# Stepwise mutation of a minibinder against the bacterial ribonuclease P protein

The target was the protein component of bacterial ribonuclease P.

Target sequence: MSQQKLPKYFYSSKNLRLFYIASEPSGLRLSVPKKLFRLAVDRNRIKRQIKEIFRTNDLYFQKGCFVVMVYKPFCKLSYREASFEIVKAVKSSLNNNKAPK

Starting binder sequence: SESGRDVDMSPLALIHLLLRHAAEAGEEEQVESLLELMEEVEDAVELEDVREFAEAWEELPEGSEILKKYKKKVDAIIDYLIEKNEKEEAAAQ

A model of the two together, with the target as the first chain:
Amino acid sequence: MSQQKLPKYFYSSKNLRLFYIASEPSGLRLSVPKKLFRLAVDRNRIKRQIKEIFRTNDLYFQKGCFVVMVYKPFCKLSYREASFEIVKAVKSSLNNNKAPK
Amino acid sequence: SESGRDVDMSPLALIHLLLRHAAEAGEEEQVESLLELMEEVEDAVELEDVREFAEAWEELPEGSEILKKYKKKVDAIIDYLIEKNEKEEAAAQ
């Protein structure tokens, strides 16, 4: 098998894990676990922040779904820091070339 | 489809989705990595999340050869997570 396009972990840090599913329609699926983030206002804020980062940085592909799992340390990131990390994670995987735009 | 994708997906719900795709693609190393991830997220899941995963796991109608190979391991992880969360709930009473 010459090329593997499905990474095991697309990106991993103490703040988040990010995966990409090429066979799914374009989109973003989030996990902001209630056990780690007990307040609904915090969970909703984090979800909005990540969606905004994806939207404003044009990170959605024409095909394929991103999956983001958020861990507790993510809550300490500023918007700018979270944006940098997510953009880096997505764009470093584009250099593996085959992610359609 | 759901508006905005913001419905509370537990880490196990996402792992189930990832397992389905890894198994369909024949990616055994990815399946193994996802089983490790199930263990890593043990402190991020609640009993309801584990029971939902177990139900979805039983409903996988395309028993791929890969999923059959890992059934025993997945069942053991599910049993562990259930026992852990039941003990935590009992202790909280």
């Amino acid at each position: 098998m010459s090329q593997q396009k499905l990474p095991k972990y697309f990106y991993s840090s103490k703040n988040l894990r990010l995966f990409y599913i090429a066979s799914e329609p374009s989109g973003l699926r989030l996990s902001v676990p209630k056990k780690l983030f007990r307040l609904a206002v915090d969970r909703n804020r984090i979800k909005r922040q990540i969606k905004e980062i994806f939207r404003t940085n044009d990170l959605y592909f024409q095909k394929g779904c991103f999956v983001v799992m958020v861990y507790k340390p993510f809550c300490k990131l500023s918007y700018r820091e979270a944006s940098f990390e997510i953009v880096k994670a997505v764009k470093s995987s584009l250099n593996n070339n085959k992610a359609p735009k | 489809s759901e508006s905005g994708r913001d419905v509370d997906m537990s880490p196990l719900a996402l792992i189930h989705l990832l397992l389905r795709h890894a198994a369909e693609a024949g990616e055994e190393e990815q399946v193994e990595s996802l089983l490790e991830l199930m263990e890593e997220v043990e402190d991020a899941v609640e009993l309801e999340d584990v029971r939902e995963f177990a139900e979805a796991w039983e409903e996988l109608p395309e028993g791929s050869e890969i999923l059959k190979k890992y059934k025993k391991k997945v069942d053991a992880i599910i049993d562990y997570l259930i026992e852990k969360n039941e003990k935590e709930e009992a202790a909280a009473q």

No binder described here was made or assayed; all structures and binding effects are predictions.

## 1. Positions 5 and 37

Next to the starting design, the candidate carrying R to L at position 5 and L to E at position 37 was predicted to bind worse. L5 replaced a repulsion from target R29 with packing. On the second helix, E37 formed a salt bridge with target R17 but gave up leucine's packing against F19 and M69, a nonpolar patch probably ill suited to a charge. The starting design remained the current lead.

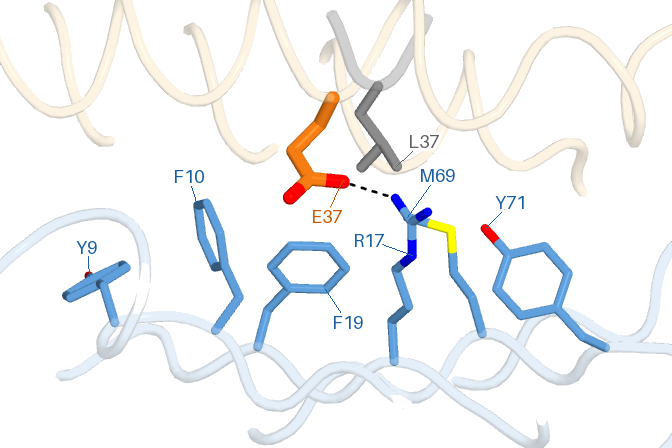
L to E at position 37 near target R17, F19 and M69, with the old side chain gray, the new one orange and target residues blue. Each close-up shows one of several predicted models, with close polar atoms joined by dashes; the text follows the consensus of the predictions, so the two can differ.

## 2. Positions 40 and 43

With E to Q at position 40 and D to W at position 43, the binder was expected to bind less tightly than the current lead. The salt bridge from position 40 to target R17 became a neutral hydrogen bond. W43 added packing on target L36 and Y71, apparently without making up the difference. Neither mutation was kept.

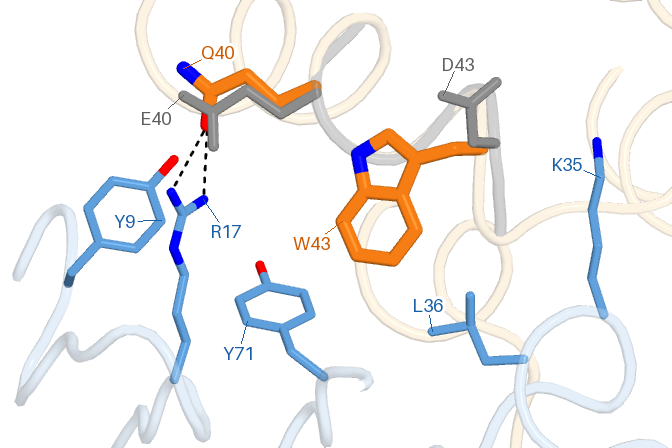
E to Q at position 40 and D to W at position 43, with target R17, L36 and Y71.

## 3. Positions 18, 40 and 45

The candidate with L to A at position 18, E to M at position 40 and V to T at position 45 suffered a large loss of predicted affinity and was discarded. A18 still met target F19 and I21, but with less nonpolar surface, and M40 packed on target R17 without pairing with its charge. T45 preserved the backbone hydrogen bond to target K35, although binder N85 lost its own bond to that lysine.

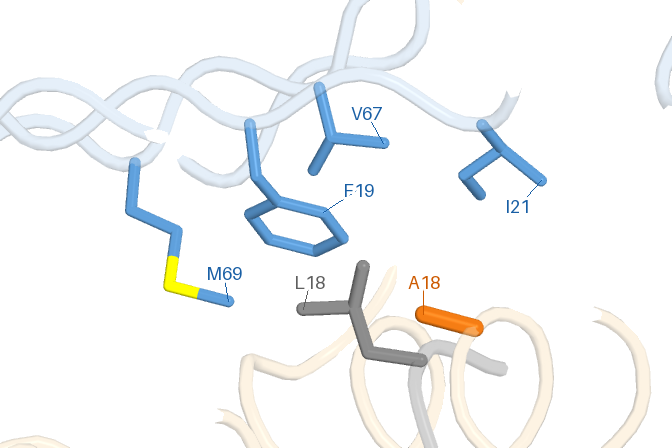
L to A at position 18 beside target F19 and I21.

## 4. Positions 6 and 9

Owing to D to L at position 6 and M to F at position 9, the modelled complex strengthened. On the binder's short strand, L6 packed on target K47, replacing a backbone hydrogen bond to it and a salt bridge with K51. F9 retained methionine's contacts with target R29 and S31 and added a backbone-to-backbone hydrogen bond with L30, while binder D8 bonded to the backbone of target V32. Closer pairing along the target's strand may have outweighed the lost charge pair. This candidate became the current lead.

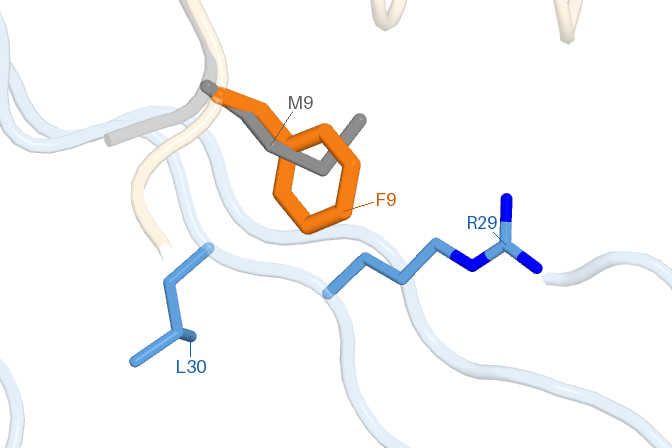
M to F at position 9 beside target R29 and L30.

## 5. Positions 5 and 14

Given R to K at position 5 and L to Q at position 14, the candidate was expected to fall short of the current lead in binding. Neither residue at position 5 made a lasting contact. On the first helix, Q14 still packed on target V67 and M69, but traded packing on R29 and S31 for a hydrogen bond to S31, perhaps a poor exchange in this setting. The lead was unchanged.

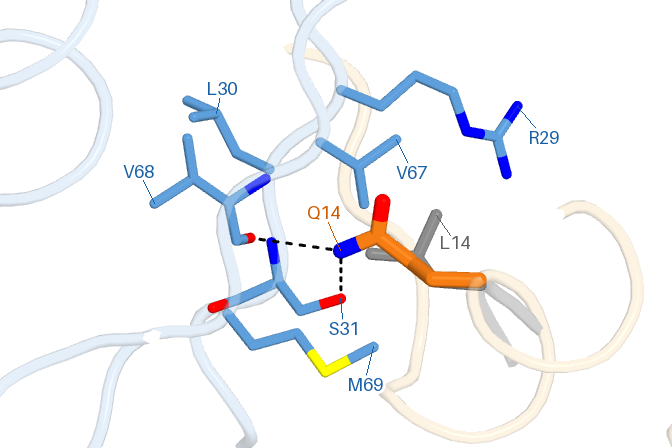
L to Q at position 14 among target R29, S31, V67 and M69.

## 6. Positions 17, 30 and 42

For the candidate with L to H at position 17, Q to F at position 30 and E to Y at position 42, predicted affinity fell. H17 hydrogen-bonded to target E24 and R29 but no longer covered the nonpolar I21, a plausible cost. F30 packed on target L6, K8 and F19 in place of Y9, and Y42 only grazed target K35. None was retained.

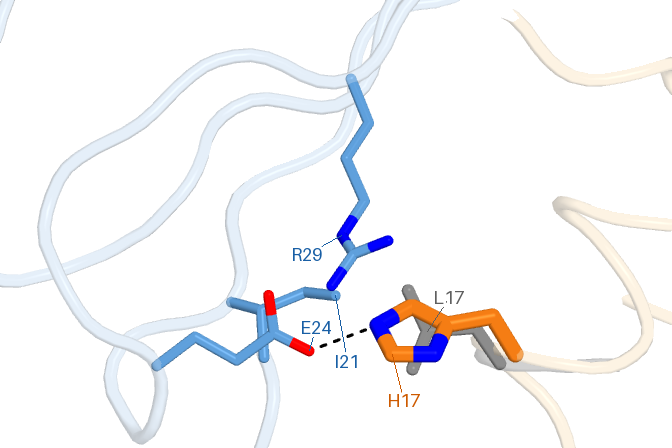
L to H at position 17 with target I21, E24 and R29.

## 7. Positions 30 and 45

Next to the current lead, the candidate with Q to W at position 30 and V to Q at position 45 bound far worse in the prediction and was dropped. W30 extended the packing on target Y9 to F19, and Q45 kept the backbone bond to target K35. Binder D8 lost its bond to target V32, but the contacts did not explain so large a decline.

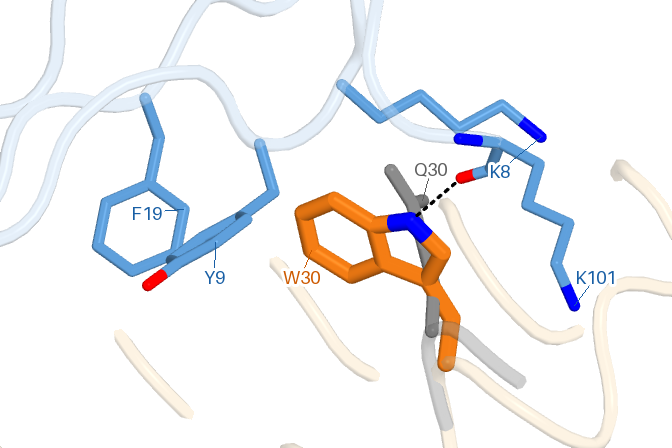
Q to W at position 30 near target Y9 and F19.

## 8. Positions 9 and 40

With F to W at position 9 and E to L at position 40, the binder was expected to bind less tightly, so the current lead stood. W9 still lay against target R29 but lost the backbone pairing with L30, possibly because of its bulk. L40 could form neither glutamate's salt bridge with target R17 nor its hydrogen bond to Y71.

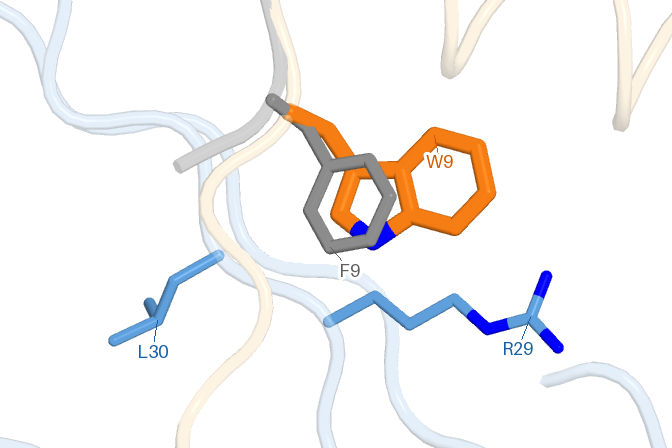
F to W at position 9 beside target R29 and L30.

## 9. Positions 8, 21 and 33

The candidate combining D to E at position 8, H to M at position 21 and S to K at position 33 was predicted to lose much of its affinity and was set aside. It could not be placed reliably on the target, so its contacts were unknown. Binder H21 had packed on target I21 and hydrogen-bonded to S23 and E24; methionine's inability to replace those bonds was one possible cause.

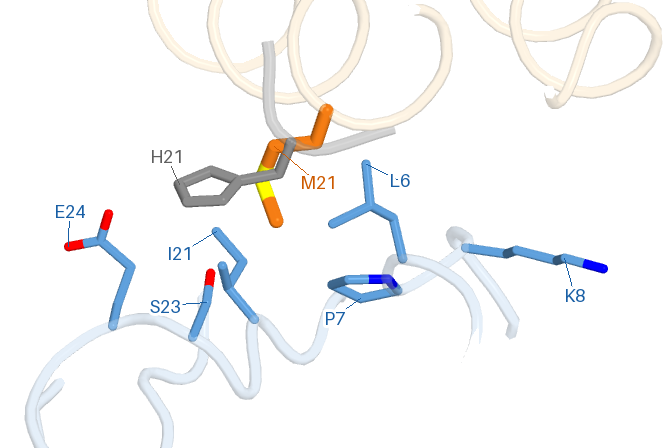
H to M at position 21 with target I21, S23 and E24.

## 10. Positions 7 and 22

Owing to V to D at position 7 and A to D at position 22, the modelled complex weakened sharply, and both mutations were rejected. Each position made only marginal contact before and after, though binder D8 lost its bond to target V32. The contacts explained little, but aspartate favors strands less than valine does and may have unsettled the binder's strand.

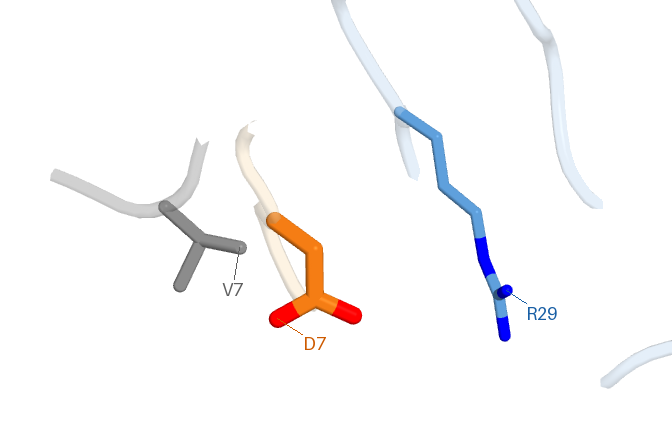
V to D at position 7 near target R29, with the old binder laid onto the new pose.

## 11. Positions 17 and 21

Given L to A at position 17 and H to Q at position 21, the candidate was expected to fall far short of the current lead in binding. No dependable binding arrangement emerged. Both original residues had packed on target I21, so shortening one and removing the other's ring may have uncovered that patch. The lead stayed in place.

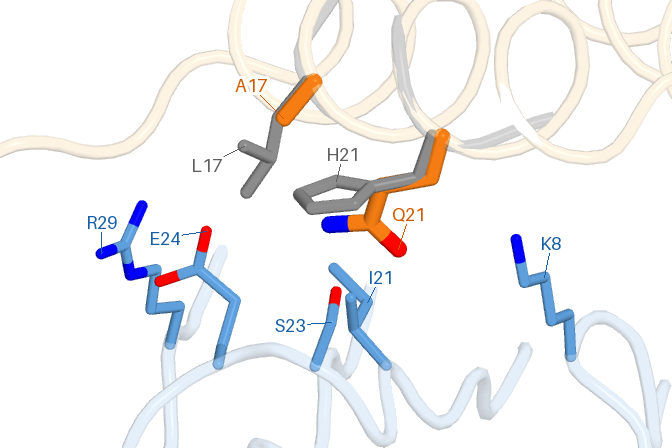
L to A at position 17 and H to Q at position 21 near target I21, S23, E24 and R29, with the candidate laid onto the earlier design's pose.

## 12. Positions 8 and 14

For the candidate with D to W at position 8 and L to I at position 14, predicted affinity fell steeply. W8 packed on target L30 and K47 but forfeited the salt bridge with K47 and the bond to V32. The branched I14 kept contact with target S31, V67 and M69 but not R29. Either mutation could have been responsible, and neither was kept.

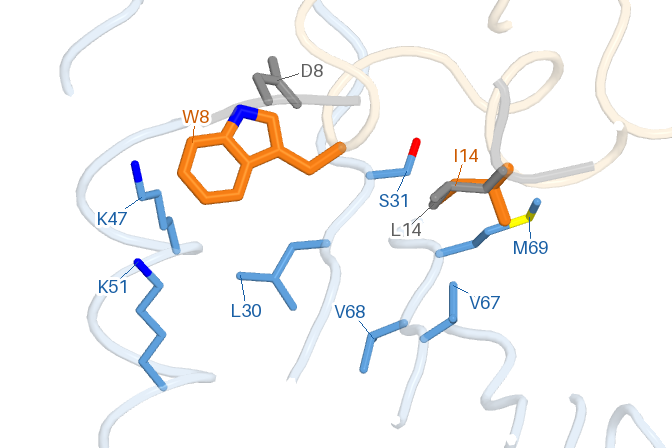
D to W at position 8 and L to I at position 14, with target L30, S31, K47, V67 and M69.

## 13. Positions 18 and 22

Next to the current lead, the candidate with L to Y at position 18 and A to E at position 22 was predicted to bind far worse and was discarded. Its position on the target was uncertain. Tyrosine may have been too large for leucine's place against target F19 and I21, although this was also the second sharp decline involving an acid at position 22.

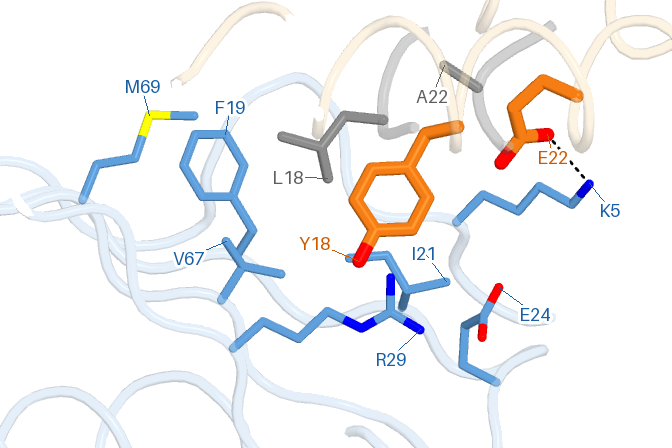
L to Y at position 18 and A to E at position 22, near target K5, F19 and I21.

## 14. Positions 9, 14 and 85

With F to M at position 9, L to Q at position 14 and N to L at position 85, the binder was expected to bind more tightly and became the current lead. The restored M9 kept the backbone pairing with target L30, and binder R5 now paired with the backbone of target L28. Unlike in candidate 5, Q14 hydrogen-bonded to the backbone of target R29 and V68 while packing on S31, V67 and M69, suggesting that glutamine's value depended on its surroundings. The gain came despite the loss of hydrogen bonds from binder positions 8, 9 and 85 to target V32, S31 and K35, respectively.

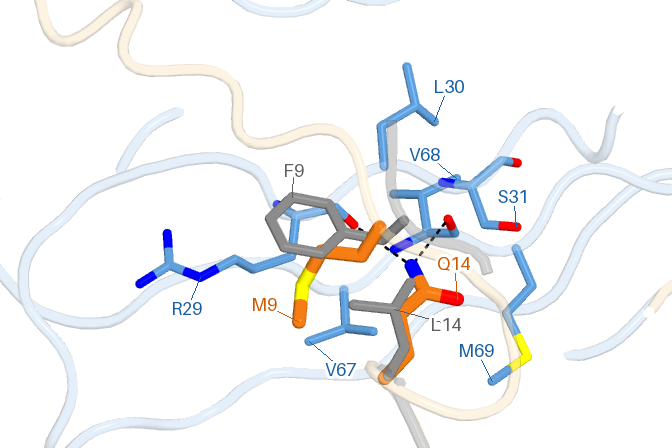
F to M at position 9 and L to Q at position 14, with target R29, L30, S31 and V68.

## 15. Positions 14 and 45

The candidate with Q to M at position 14 and V to H at position 45 was predicted to lose affinity and was not pursued. M14 packed on target V67 and M69 but could not reproduce glutamine's bonds to the target backbone, a likely cost. Binder I15 and L37 also lost contact with target M69, while H45 kept the backbone bond to target K35.

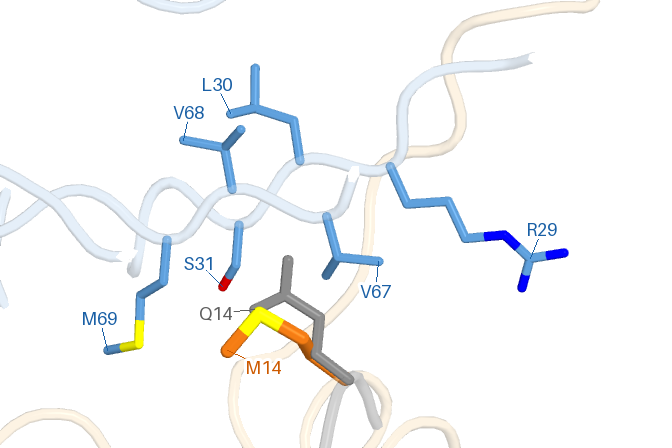
Q to M at position 14 among target R29, V67, V68 and M69.

## 16. Positions 5 and 10

After R to K at position 5 and S to N at position 10, the modelled complex stayed about as stable as before. Position 5 bound target L28 through its backbone, which lysine supplied equally well, and N10, like serine, only brushed target S31. The current lead was retained.

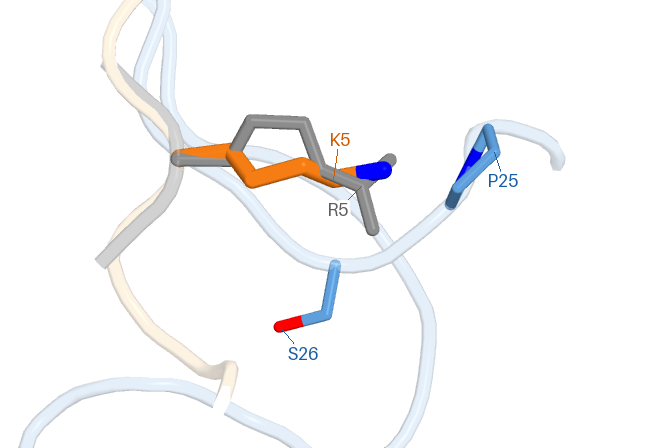
R to K at position 5 near target P25 and S26.

## 17. Positions 8 and 10

Given D to E at position 8 and S to N at position 10, the candidate was expected to surpass the current lead in binding, and both mutations were kept. The longer E8 preserved the salt bridge with target K47 and also packed against it. Binder L6 regained packing on that lysine, and binder Q14 added a hydrogen bond to target S31. N10 remained peripheral, so E8 was the likelier contributor, though it was never tried alone.

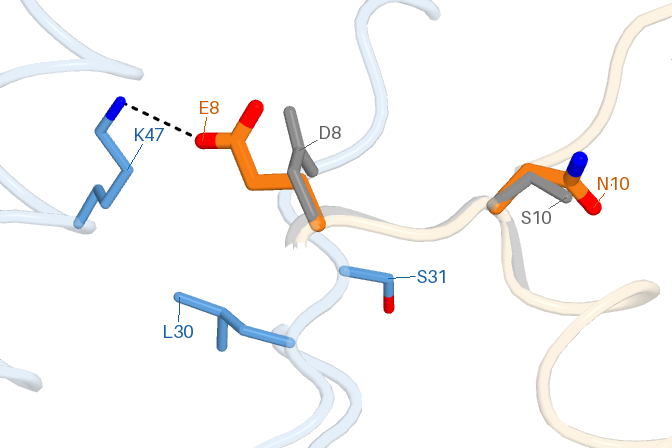
D to E at position 8 and S to N at position 10, with target L30, S31 and K47.

## The final design and the target's preferences

Candidate 17 was the best design overall, with a confidently modelled interface and far better predicted binding than the start. It carried the new residues L6, E8, N10, Q14 and L85.

Final binder sequence: SESGRLVEMNPLAQIHLLLRHAAEAGEEEQVESLLELMEEVEDAVELEDVREFAEAWEELPEGSEILKKYKKKVDAIIDYLIEKLEKEEAAAQ

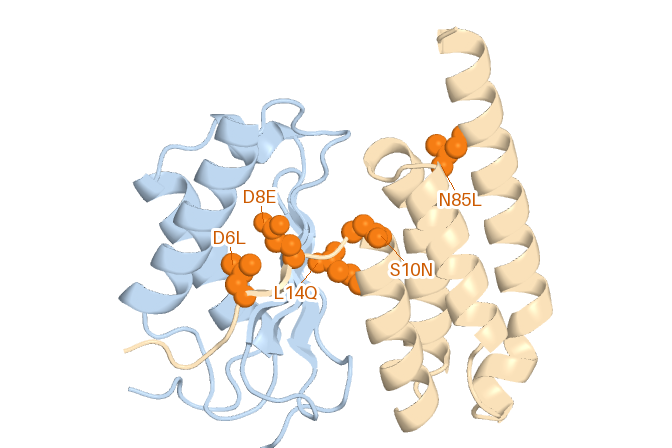
The final complex, with the target pale blue, the binder pale orange and side chains that differ from the start as orange spheres.

Because mutations always came in groups, preferences at single positions remained inferences. The predictions favored backbone pairing of binder positions 5, 7 and 9 with target L28 and L30, supported by leucine at 6 and glutamate at 8 against target K47. They favored glutamine at 14 where it could reach the target's backbone, and medium-sized nonpolar side chains, binder I15, L17, L18 and L37, over target F19, I21, V67 and M69. Polar anchors bordered this surface: binder H21 with target S23 and E24, binder E40 with target R17, and binder E88 and the backbone at 42 and 45 with target K35.

The predictions disfavored candidates that removed the charge at 40, replaced H21 or V45, shrank or added polarity to the leucines at 17, 18 and 37, placed acids at 7 or 22, or put large aromatics at 8, 18 or 30 or tryptophan at 9.